Substitutions in an antibody Fv against an RNA-binding protein, and what each one does at the interface

The target is an RNA-binding protein; the sequence may cover only one domain of it.

Target sequence: MATLTLPLKSEYFEAIKQGEKREEFRLVTPYWRKRLEGRCYDSIELTCGYPKRDDLSRRLKRPWKGYRITTLTHPHFGDEPVQVYAINVEQ

Starting antibody Fv, with each chain numbered sequentially from its first residue: VH: EVQLVESGGGLVQPDGSLRLSCAVSGYSFSDDFIMNWIRQTPGKGLEWVASVLDSGLTFYNPSVKGRITISRDGSKNTFYLQMNSLRAEDTAVYYCAKESLIRDVLAFDVWGQGTLVTVSS VL: DIQLTQSPSSLSASVGDRVTITCRASKSLSEGLLNGLNWYQQKPGRAPKLLIYAASRLQSGVPSRFSGSGSGTHFTLTISSLQPEDFATYYCQQFLLDPDTFGQGTKVEIK

Computed backbone of the complex, before any changes:
Amino acid sequence: MATLTLPLKSEYFEAIKQGEKREEFRLVTPYWRKRLEGRCYDSIELTCGYPKRDDLSRRLKRPWKGYRITTLTHPHFGDEPVQVYAINVEQ
Amino acid sequence: EVQLVESGGGLVQPDGSLRLSCAVSGYSFSDDFIMNWIRQTPGKGLEWVASVLDSGLTFYNPSVKGRITISRDGSKNTFYLQMNSLRAEDTAVYYCAKESLIRDVLAFDVWGQGTLVTVSS
Amino acid sequence: DIQLTQSPSSLSASVGDRVTITCRASKSLSEGLLNGLNWYQQKPGRAPKLLIYAASRLQSGVPSRFSGSGSGTHFTLTISSLQPEDFATYYCQQFLLDPDTFGQGTKVEIK
């Protein structure tokens, strides 16, 4: 049983908790390729920051529903499109 | 405790080939780690060369792609670096290193002692 | 390509001194809450040893006189009270962007 853990800023954590945010985006980089590609997860755990292990109010565990790769234009990367993993974070 | 021991270094002529080995011991069966080769020269310092996951997925520094292959045996206890078409700039101490996920951070937390590869000048 | 530039390249200091080493990245190493920068210590004739991960987290077994800070493109390693065993070269390393990259190193010599 393997879990992907994603620490998030509080605003994104709350948006996911409330169902407003359905995907979490990450750049396609060697770091994310190493964490996502060729791995089997059973669940994803979203955290609000880095909570202590017993702080369940700042943790959401959901079924692993995979990811898709897509292309976005984002102001912080200039005018060029960038590839991202769109990780499914739905309940 | 996890320990890594490199071997296979030595003197080789330009355009030659060499295979480095990394023996891994002391890990638990539940460990999920990434094995790496990192080389060090006085001029260029530390340079990441290649990675291999337990799944067999491999990653290469663009500077060495096409000439160098990282691989593992079927048991998790030996990793290799096959080096072909060697050049003077490949002269370095080669370390194998275990890369572990510490919460959400990848770091090289265990290193071998290194093995020297010299491509004749 | 990411470049990591350390300052200074070398320094000499006395036992007990506070030492600060900087690492500057040509692109931001921050993604969300993660700072993708680690620090290593290498003593002569030995392999590097992990000291600090994610800019500020102390590796198990590393003395508390070592600390790290920073985000974005600017990071520091601090030794609050230099000890004789801290004679070494220190490297920063980033793991977020392709390819993994090390700084050129900072050599610390004890007077």
């Amino acid at each position: 049983m393997a879990t992907l853990t994603l620490p998030l800023k509080s605003e994104y954590f709350e948006a996911i908790k409330q169902g407003e945010k359905r995907e979490e985006f990450r750049l396609v980089t060697p770091y994310w390729r190493k964490r996502l590609e060729g791995r089997c997860y059973d669940s994803i755990e979203l955290t609000c920051g880095y909570p202590k292990r017993d702080d369940l109010s700042r943790r959401l565990k959901r079924p692993w529903k995979g990811y898709r790769i897509t292309t976005l234009t984002h102001p912080h990367f200039g005018d060029e499109p960038v590839q991202v993993y769109a990780i499914n974070v739905e309940q | 405790e996890v320990q890594l021991v490199e071997s296979g270094g030595g003197l080789v002529q330009p355009d030659g080939s060499l295979r480095l080995s990394c023996a891994v011991s002391g890990y638990s069966f539940s460990d999920d780690f990434i094995m790496n080769w990192i080389r060090q020269t006085p001029g260029k310092g530390l340079e990441w060369v290649a990675s291999v996951l337990d799944s067999g997925l491999t990653f290469y520094n663009p500077s060495v792609k096409g000439r160098i292959t990282i691989s593992r045996d079927g048991s998790k206890n030996t990793f290799y670096l096959q080096m072909n078409s060697l050049r003077a700039e490949d002269t370095a101490v080669y370390y194998c290193a275990k890369e572990s996920l510490i919460r959400d951070v990848l770091a090289f937390d265990v290193w071998g002692q290194g093995t020297l590869v010299t491509v004749s000048s | 390509d990411i470049q990591l530039t350390q300052s200074p390249s070398s320094l000499s200091a006395s036992v007990g001194d506070r030492v600060t080493i900087t690492c500057r990245a040509s692109k931001s190493l921050s993604e969300g809450l993660l700072n993708g920068l680690n620090w290593y210590q290498q003593k002569p004739g030995r392999a590097p040893k992990l000291l600090i991960y994610a800019a500020s987290r102390l590796q198990s077994g590393v003395p508390s006189r070592f600390s790290g800070s920073g985000s974005g493109t600017h990071f520091t390693l601090t030794i609050s009270s230099l000890q004789p065993e801290d004679f070494a070269t220190y490297y920063c390393q980033q793991f977020l962007l392709d390819p993994d990259t090390f700084g050129q190193g900072t050599k610390v010599e004890i007077k």

Everything below, structures and binding effects alike, comes from computational prediction, and no laboratory measurement was used.

1. The first variant is R103P in the heavy chain with F95H/D100Y in the light chain. The modelled interface deteriorates sharply, so the parent sequence stays. In the parent, heavy Arg103 (CDR-H3) lies against the target's Tyr50, light Phe95 (CDR-L3) against the target's Tyr31, and light Asp100 (CDR-L3) forms a salt bridge with the target's Lys34. The variant's predicted pose is too uncertain to show what replaces these contacts. One likely factor is charge, since tyrosine cannot pair with a lysine as aspartate does, but the three substitutions cannot be separated.

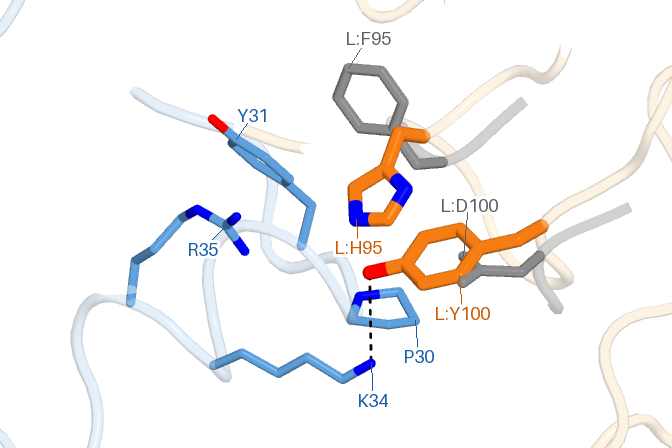
Close-up of light D100Y and F95H, with old side chains in gray, new ones in orange and the target's Pro30, Tyr31, Lys34 and Arg35 in blue. Dashes in these pictures mark polar contacts in a single prediction; the text counts only contacts that most of the models share.

2. Next come heavy D104G and light E31Y. Again the modelled interface deteriorates sharply, and the parent sequence is kept. Heavy Asp104 (CDR-H3) contacts the target's Pro7 and Tyr50, hydrogen-bonds to Tyr50, and makes a backbone hydrogen bond to Tyr31. Gly104 keeps only backbone hydrogen bonds, to the target's Tyr31 and Arg35, and the neighbouring heavy Arg103 loses Tyr50. Light Glu31 (CDR-L1) gives up its hydrogen bond to the target's Trp32; Tyr31 in its place reaches Arg26, Leu27 and Phe77, and its side chain hydrogen-bonds to the backbone of Phe25 and Arg26. These new contacts do not make up the deficit, perhaps because glycine has no side chain to offer Tyr50.

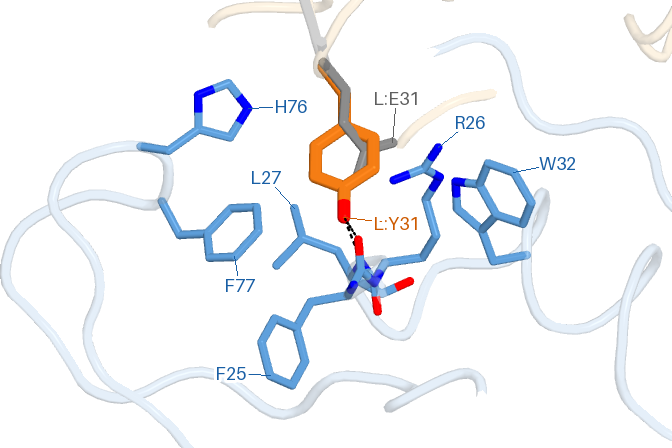
Close-up of light E31Y with the target's Phe25, Arg26, Leu27, Trp32, His76 and Phe77.

3. This variant carries S51K/L53A, both in CDR-H2 of the heavy chain. The modelled interface deteriorates sharply; the parent sequence does not change. Before the change, heavy Ser51 only grazes the target's Lys34, while heavy Leu53 rests firmly against it. No trustworthy pose emerges for the variant. A plausible reading is that Lys51 brings a positive charge towards a lysine while Ala53 is too short to replace leucine's contact, though the pair cannot be split.

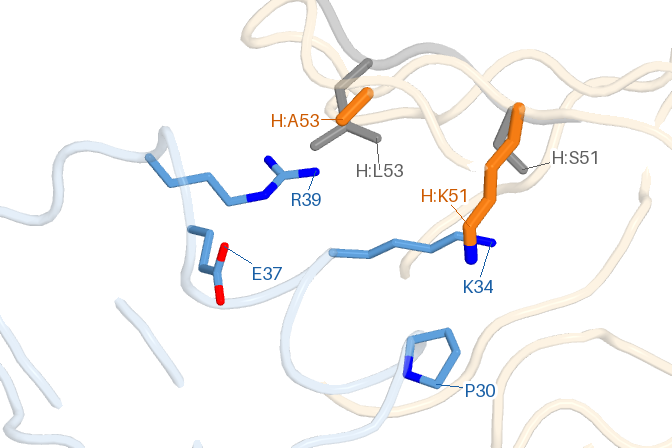
Close-up of heavy S51K and L53A, the variant laid onto the earlier design's pose, with the target's Pro30, Lys34, Glu37 and Arg39.

4. Here heavy I34D is paired with light R57V. The outcome is a sharp deterioration of the modelled interface, and the parent sequence stands. Heavy Ile34 (CDR-H1) sits against the target's Lys34, and light Arg57 (CDR-L2) against the target's Tyr50. The variant has no reliable pose, so any new contacts are unknown. Aspartate might be expected to suit a lysine, yet it is smaller and more polar than isoleucine, and the lost greasy contact may matter more.

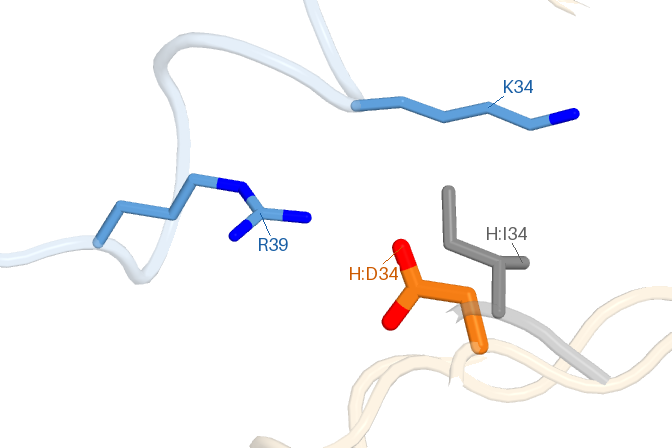
Close-up of heavy I34D, the variant laid onto the earlier design's pose, with the target's Lys34 and Arg39.

5. Heavy L53R and light R57S are tried together. The modelled interface is essentially unchanged, and the parent sequence is retained. Heavy Arg53 (CDR-H2) keeps the contact with the target's Lys34, adds one with Arg39, and its side chain hydrogen-bonds to the backbone of Lys34. It also places a positive charge near Arg39, which probably offsets some of that gain. Light Ser57 (CDR-L2) has no steady contact with the target, so arginine's touch on Tyr50 is gone at no visible cost to the pair.

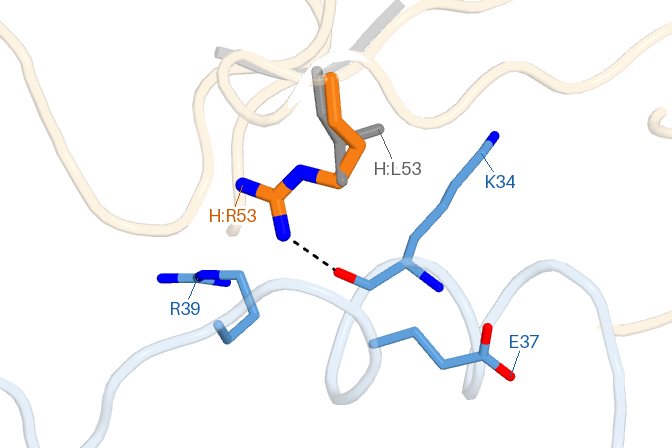
Close-up of heavy L53R with the target's Lys34, Glu37 and Arg39.

6. Two heavy-chain leucines become phenylalanine in L57F/L106F. The modelled interface deteriorates sharply, leaving the parent sequence in place. At position 57 (CDR-H2), both side chains make only slight contact with the target's Arg33 and Glu37. At position 106 (CDR-H3), phenylalanine keeps leucine's contacts with the target's Tyr31 and Lys34 and adds Arg35. The contacts therefore do not explain the loss; the bulkier rings may fit poorly, but that is a guess.

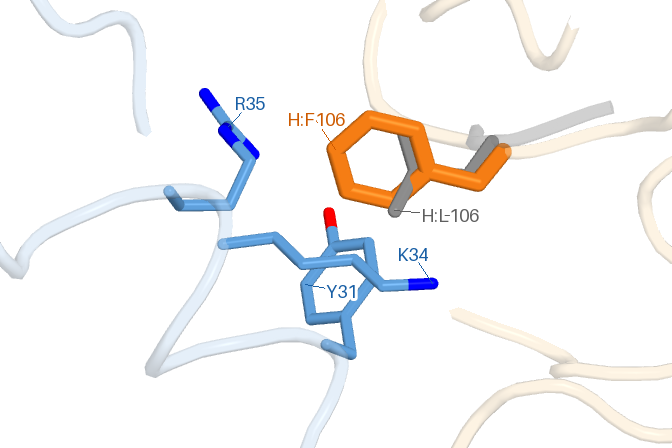
Close-up of heavy L106F with the target's Tyr31, Lys34 and Arg35.

7. The light chain takes F95I/D98I, both in CDR-L3. Once more the modelled interface deteriorates sharply, and the parent sequence remains. Ile95 still touches the target's Tyr31, as phenylalanine did, and Ile98 still touches Pro30, as aspartate did. The contact pattern gives no clear reason for the result. Losing an aromatic ring beside Tyr31 is one candidate, but this variant alone cannot say which substitution is responsible.

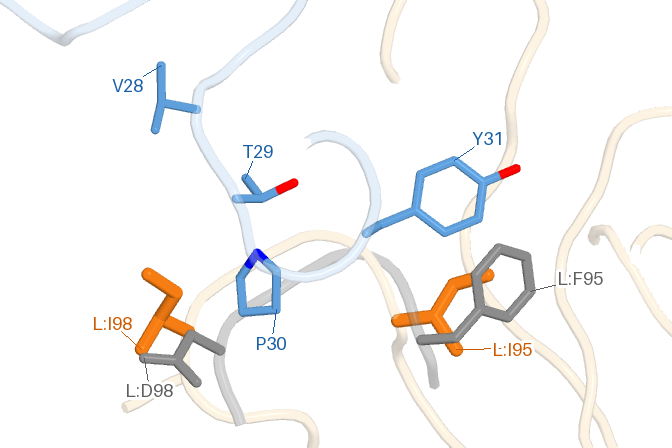
Close-up of light D98I and F95I with the target's Val28, Thr29, Pro30 and Tyr31.

8. F59V/L101W alters the heavy chain in CDR-H2 and CDR-H3. The modelled interface plainly deteriorates, though less than in the variants above, and the parent sequence is kept. Phe59 contacts the target's Arg33 and Lys34, whereas Val59 touches Pro30 instead. Trp101 spreads from leucine's single partner, Arg35, to Tyr31, Lys34 and Arg39 as well, and heavy Leu53 gains Gly38. Elsewhere, heavy Asp104 loses its packing with Tyr50, and light Leu33 (CDR-L1) loses Leu8 and Lys9. The large tryptophan may win local contact by disturbing its surroundings.

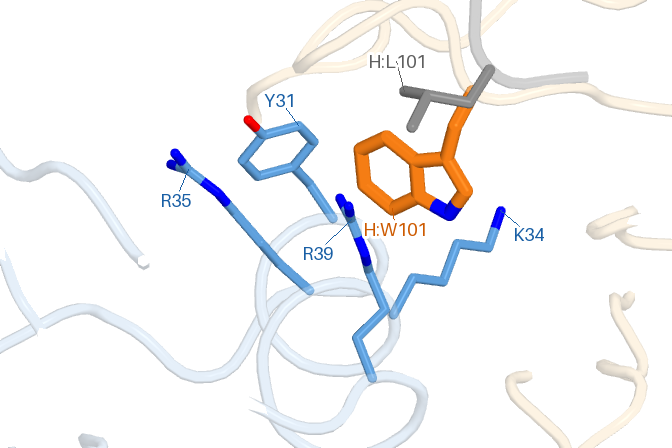
Close-up of heavy L101W, the old binder laid onto the new pose, with the target's Tyr31, Lys34, Arg35 and Arg39.

9. Heavy D32F is combined with light R57Q. The modelled interface improves, and this variant becomes the new parent sequence. Heavy Asp32 (CDR-H1) had a salt bridge with the target's Arg39; Phe32 instead lies against Arg35 and Arg39. The charge pairing is not lost, because heavy Asp54 now forms a salt bridge with Arg39. Light Gln57 (CDR-L2) has no steady contact, where arginine had touched Tyr50. An aromatic ring can pack well on arginine side chains, which probably helps, although the two substitutions are not tested apart.

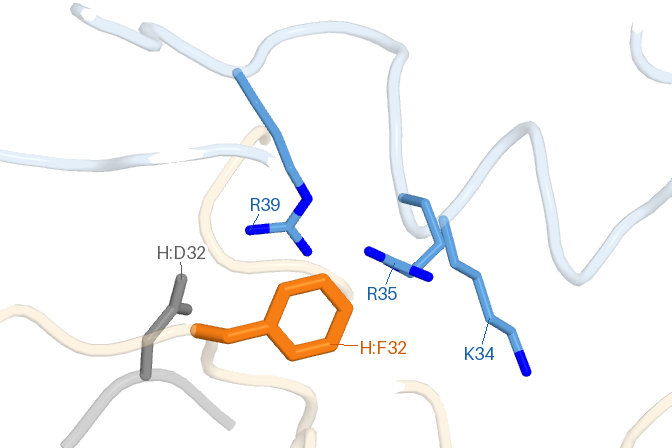
Close-up of heavy D32F with the target's Lys34, Arg35 and Arg39.

10. On the new parent, heavy D104G is joined by light F95S. The modelled interface deteriorates sharply, so the variant is dropped. Heavy Asp104 had the target's Pro7, Tyr31 and Tyr50 as partners, and light Phe95 had Tyr31. The model finds no pose it can trust, so the new contacts cannot be described. Both replacements are much smaller, and the probable result is less contact with the target's tyrosines.

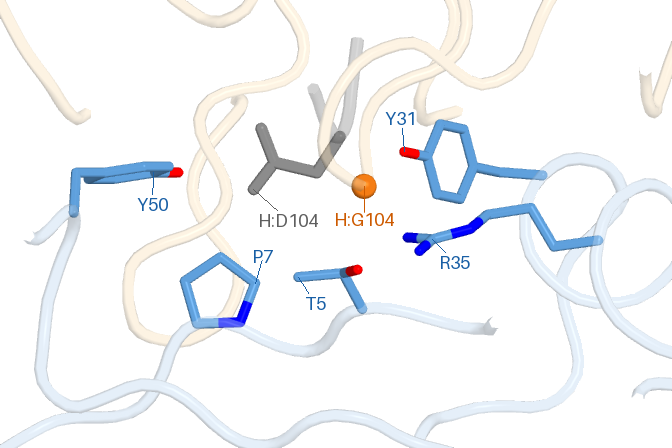
Close-up of heavy D104G with the target's Thr5, Pro7, Tyr31, Arg35 and Tyr50.

11. This variant holds heavy L57V/F59S and light L96N. The modelled interface stays about level, and the parent sequence is not replaced. In CDR-H2, Val57 loses leucine's contact with the target's Glu37, and Ser59 loses phenylalanine's contacts with Pro30, Arg33 and Lys34. In CDR-L3, Asn96 only brushes Thr29, Pro30 and Tyr31, where leucine had rested on Tyr31, and light Asp100 loses its salt bridge with Lys34. So much lost contact would suggest a worse result, and the contacts do not show why the prediction holds.

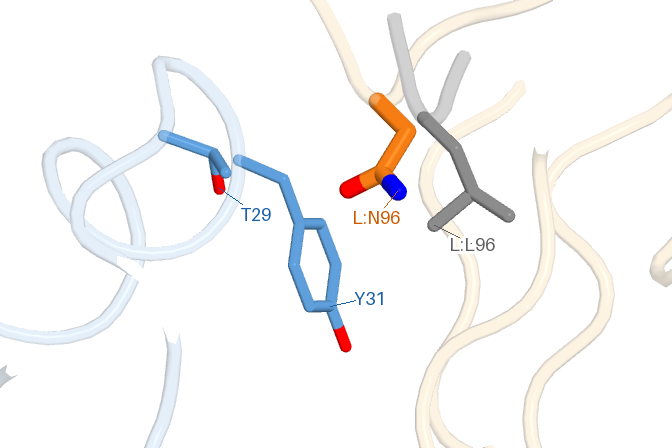
Close-up of light L96N with the target's Thr29 and Tyr31.

12. F32Y/D104G changes the heavy chain in CDR-H1 and CDR-H3. The modelled interface deteriorates sharply, and the parent sequence is unchanged. Tyr32 keeps phenylalanine's contacts with the target's Arg35 and Arg39 and adds a hydrogen bond to Tyr41. Gly104 retains backbone hydrogen bonds, to Tyr31 and Arg35, but loses aspartate's contacts with Pro7 and Tyr50. Heavy Arg103 also leaves Tyr50, and light Leu96 leaves Tyr31. Small gains by heavy Ser51, heavy Leu106 and light Glu31 do not compensate. The missing aspartate side chain is the likelier weakness, since Tyr32 keeps its partners.

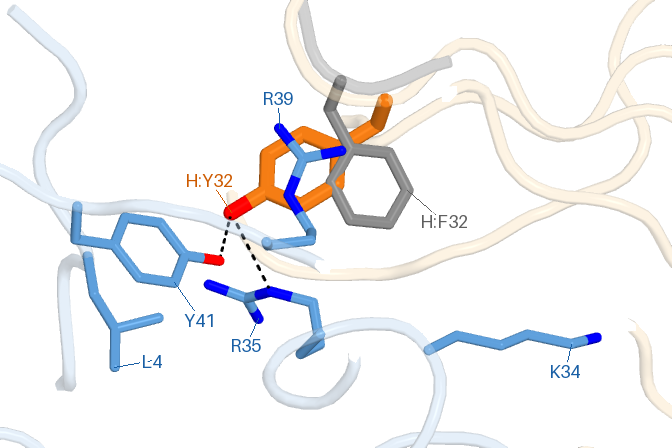
Close-up of heavy F32Y with the target's Leu4, Lys34, Arg35, Arg39 and Tyr41.

13. Heavy L101Q and light D98I make up this variant. The modelled interface improves, and the pair is carried forward as the parent sequence. Heavy Gln101 (CDR-H3) exchanges leucine's packing on the target's Arg35 for hydrogen bonds to Arg35 and Tyr41. Light Ile98 (CDR-L3) keeps aspartate's contact with Pro30. Heavy Leu57 now touches Arg33, and the backbone of heavy Arg103 hydrogen-bonds to Arg35. A nonpolar isoleucine is a natural match for proline, but the gain belongs to the pair.

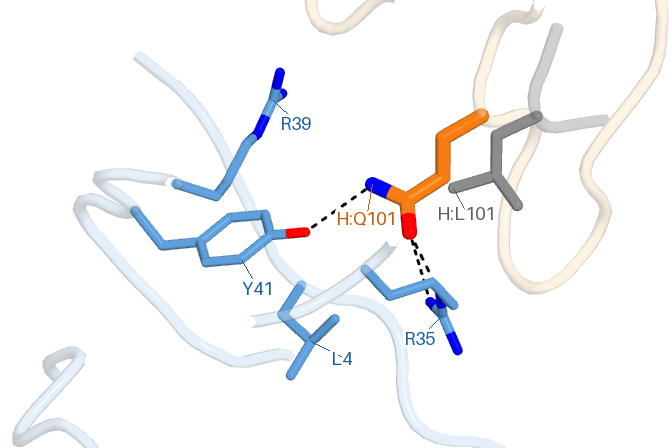
Close-up of heavy L101Q with the target's Leu4, Arg35, Arg39 and Tyr41.

14. Heavy Q101L/V105A is combined with light G32Y, which returns heavy position 101 to its original leucine. The modelled interface improves again, and this variant becomes the parent sequence. Heavy Leu101 goes back to packing on the target's Arg35, and heavy position 105 (CDR-H3) has no steady contact before or after. Light Gly32 (CDR-L1) touched nothing steadily; Tyr32 reaches Leu8, Lys9 and Arg26, and its side chain hydrogen-bonds to the backbone of Lys9. Heavy Arg103 gains a hydrogen bond to Tyr50 but loses its backbone one to Arg35, heavy Phe59 loses Pro30, and heavy Glu99 loses its salt bridge with Lys34. The new tyrosine contacts are the most likely source of the gain, though not an isolated one.

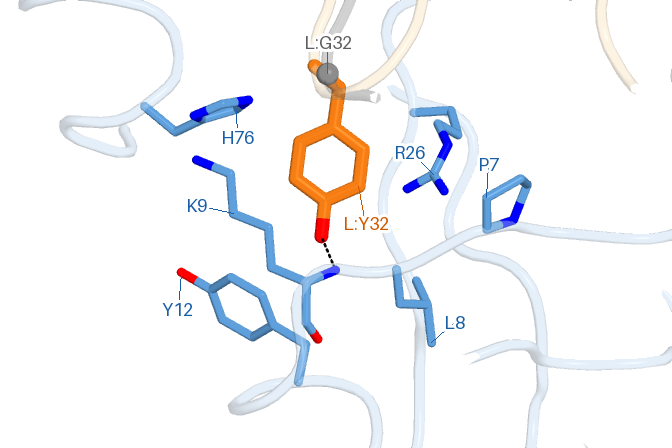
Close-up of light G32Y with the target's Pro7, Leu8, Lys9, Tyr12, Arg26 and His76.

15. Two neighbouring CDR-L1 leucines are replaced in light L33V/L34S. The modelled interface deteriorates sharply, and the parent sequence stays. Leu33 contacts the target's Pro7, Leu8, Lys9 and Tyr50, with a backbone hydrogen bond to Tyr50; Val33 touches only Tyr31. Leu34 packs on Tyr31, while Ser34 makes just a faint contact with Tyr50. Light Tyr32 also loses its hydrogen bond to the backbone of Lys9. Shorter or more polar side chains probably fill this largely hydrophobic patch less well.

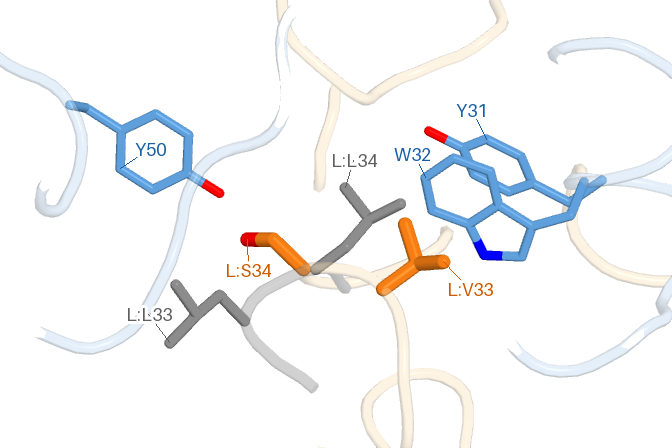
Close-up of light L33V and L34S, the old binder laid onto the new pose, with the target's Tyr31, Trp32 and Tyr50.

16. Heavy L57F/L101V is tested with light Y32I. The modelled interface plainly deteriorates, so the parent sequence is retained. Light Ile32 still touches the target's Lys9 and Arg26 but loses Leu8 and the hydrogen bond to the backbone of Lys9, which isoleucine's side chain cannot make. Heavy Val101 keeps Arg35, while heavy Phe57 moves from Arg33 to Glu37. Heavy Glu99 regains its salt bridge with Lys34, but heavy Phe32 loses contact with that lysine.

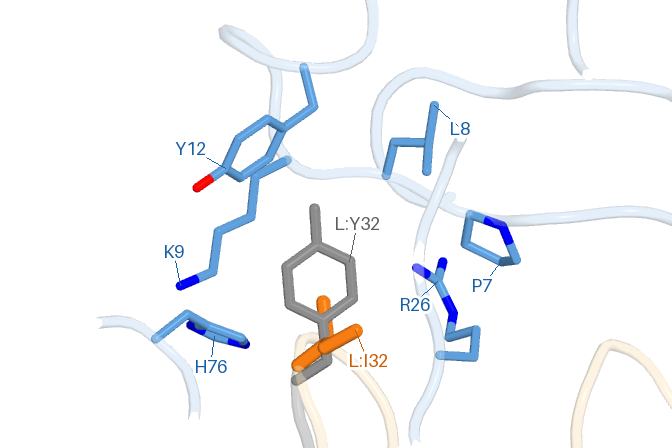
Close-up of light Y32I with the target's Pro7, Leu8, Lys9, Tyr12, Arg26 and His76.

17. The heavy chain takes I34Q/F59W, in CDR-H1 and CDR-H2. A sharp deterioration of the modelled interface follows, and the parent sequence holds. Ile34 had rested on the target's Lys34, and Phe59 on Arg33 and Lys34. With no dependable pose for the variant, the new contacts stay unknown. Polar glutamine may be a poor substitute for isoleucine here, but the larger tryptophan could equally be at fault.

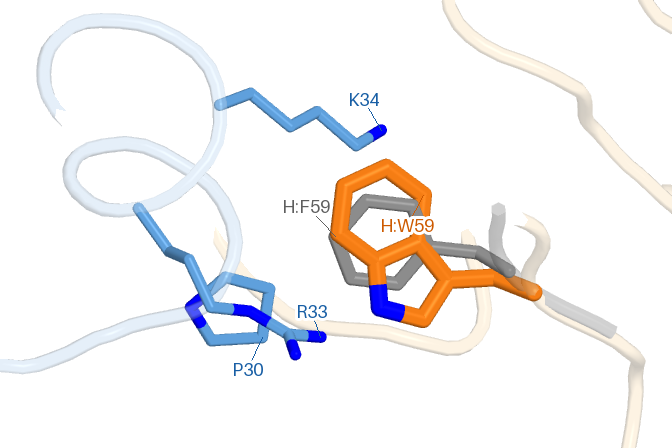
Close-up of heavy F59W with the target's Pro30, Arg33 and Lys34.

18. F32L/F59Y/D104Y places a substitution in each heavy-chain CDR. The modelled interface deteriorates sharply, and the parent sequence is kept. Leu32 retains only a weak touch on the target's Arg39, where phenylalanine had also held Lys34 and Arg35. Tyr59 keeps phenylalanine's contacts with Arg33 and Lys34. Tyr104 packs on Thr5, Pro7 and Tyr50 but loses aspartate's hydrogen bonds to Tyr31 and Tyr50, and heavy Arg103 leaves Tyr50 altogether. New contacts by heavy Glu99, Leu101 and Ile102 do not rescue the prediction. Tyrosine's bulk at position 104 may be what displaces Arg103.

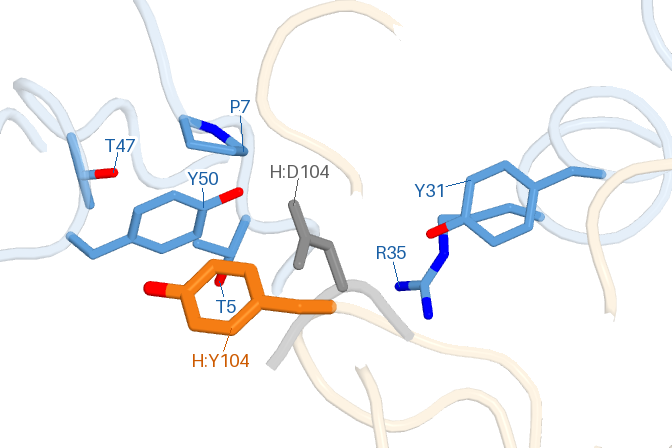
Close-up of heavy D104Y with the target's Thr5, Pro7, Tyr31, Arg35, Thr47 and Tyr50.

The best design overall is the variant from paragraph 14. Relative to the start it carries heavy D32F/V105A and light G32Y/R57Q/D98I, and its modelled interface is far better than the starting one.

Final sequence: VH: EVQLVESGGGLVQPDGSLRLSCAVSGYSFSDFFIMNWIRQTPGKGLEWVASVLDSGLTFYNPSVKGRITISRDGSKNTFYLQMNSLRAEDTAVYYCAKESLIRDALAFDVWGQGTLVTVSS VL: DIQLTQSPSSLSASVGDRVTITCRASKSLSEYLLNGLNWYQQKPGRAPKLLIYAASQLQSGVPSRFSGSGSGTHFTLTISSLQPEDFATYYCQQFLLIPDTFGQGTKVEIK

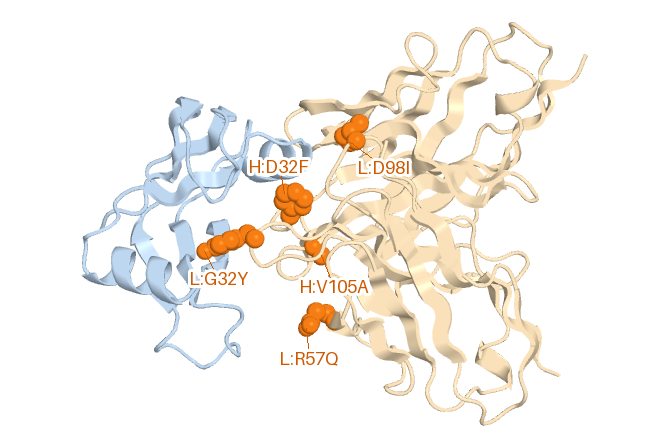
The whole final complex, with the target in pale blue, the binder in pale orange and the side chains that differ from the start as orange spheres.

What the predictions favor is a binder that treats the target's basic stretch, Arg33 to Arg35 with Arg39, as a surface to pack on as well as a set of charges. Heavy position 32 does well with phenylalanine. Tyrosine and leucine there appear only beside changes at heavy 104, so they remain unjudged. Heavy 34 favors isoleucine, as both polar replacements fall in failing variants. Heavy 53 accepts leucine or arginine, while alanine is suspect. Heavy 101 works as leucine or glutamine, and heavy 59 is unsettled, since even serine appears in a variant that holds level.

Around the target's Tyr31 and Tyr50, the clearest advice is to keep aspartate at heavy 104: glycine and tyrosine fail in every combination tried. Light 95 favors phenylalanine, with histidine, isoleucine and serine all in failing variants. Light 33 and 34 favor leucine, though they were changed only together. Tyrosine at light 32 suits the patch formed by Leu8, Lys9 and Arg26. Isoleucine at light 98 can sit on Pro30, and its one failure came alongside F95I. Light 57 seems to need no contact at all.

The things to avoid are shortened or polar side chains where the binder packs closely, extra positive charge near the basic stretch without a compensating contact, and large aromatic rings added only for more contact. Most of these substitutions were tested in company, so each lesson is a lead to test singly, not a settled rule.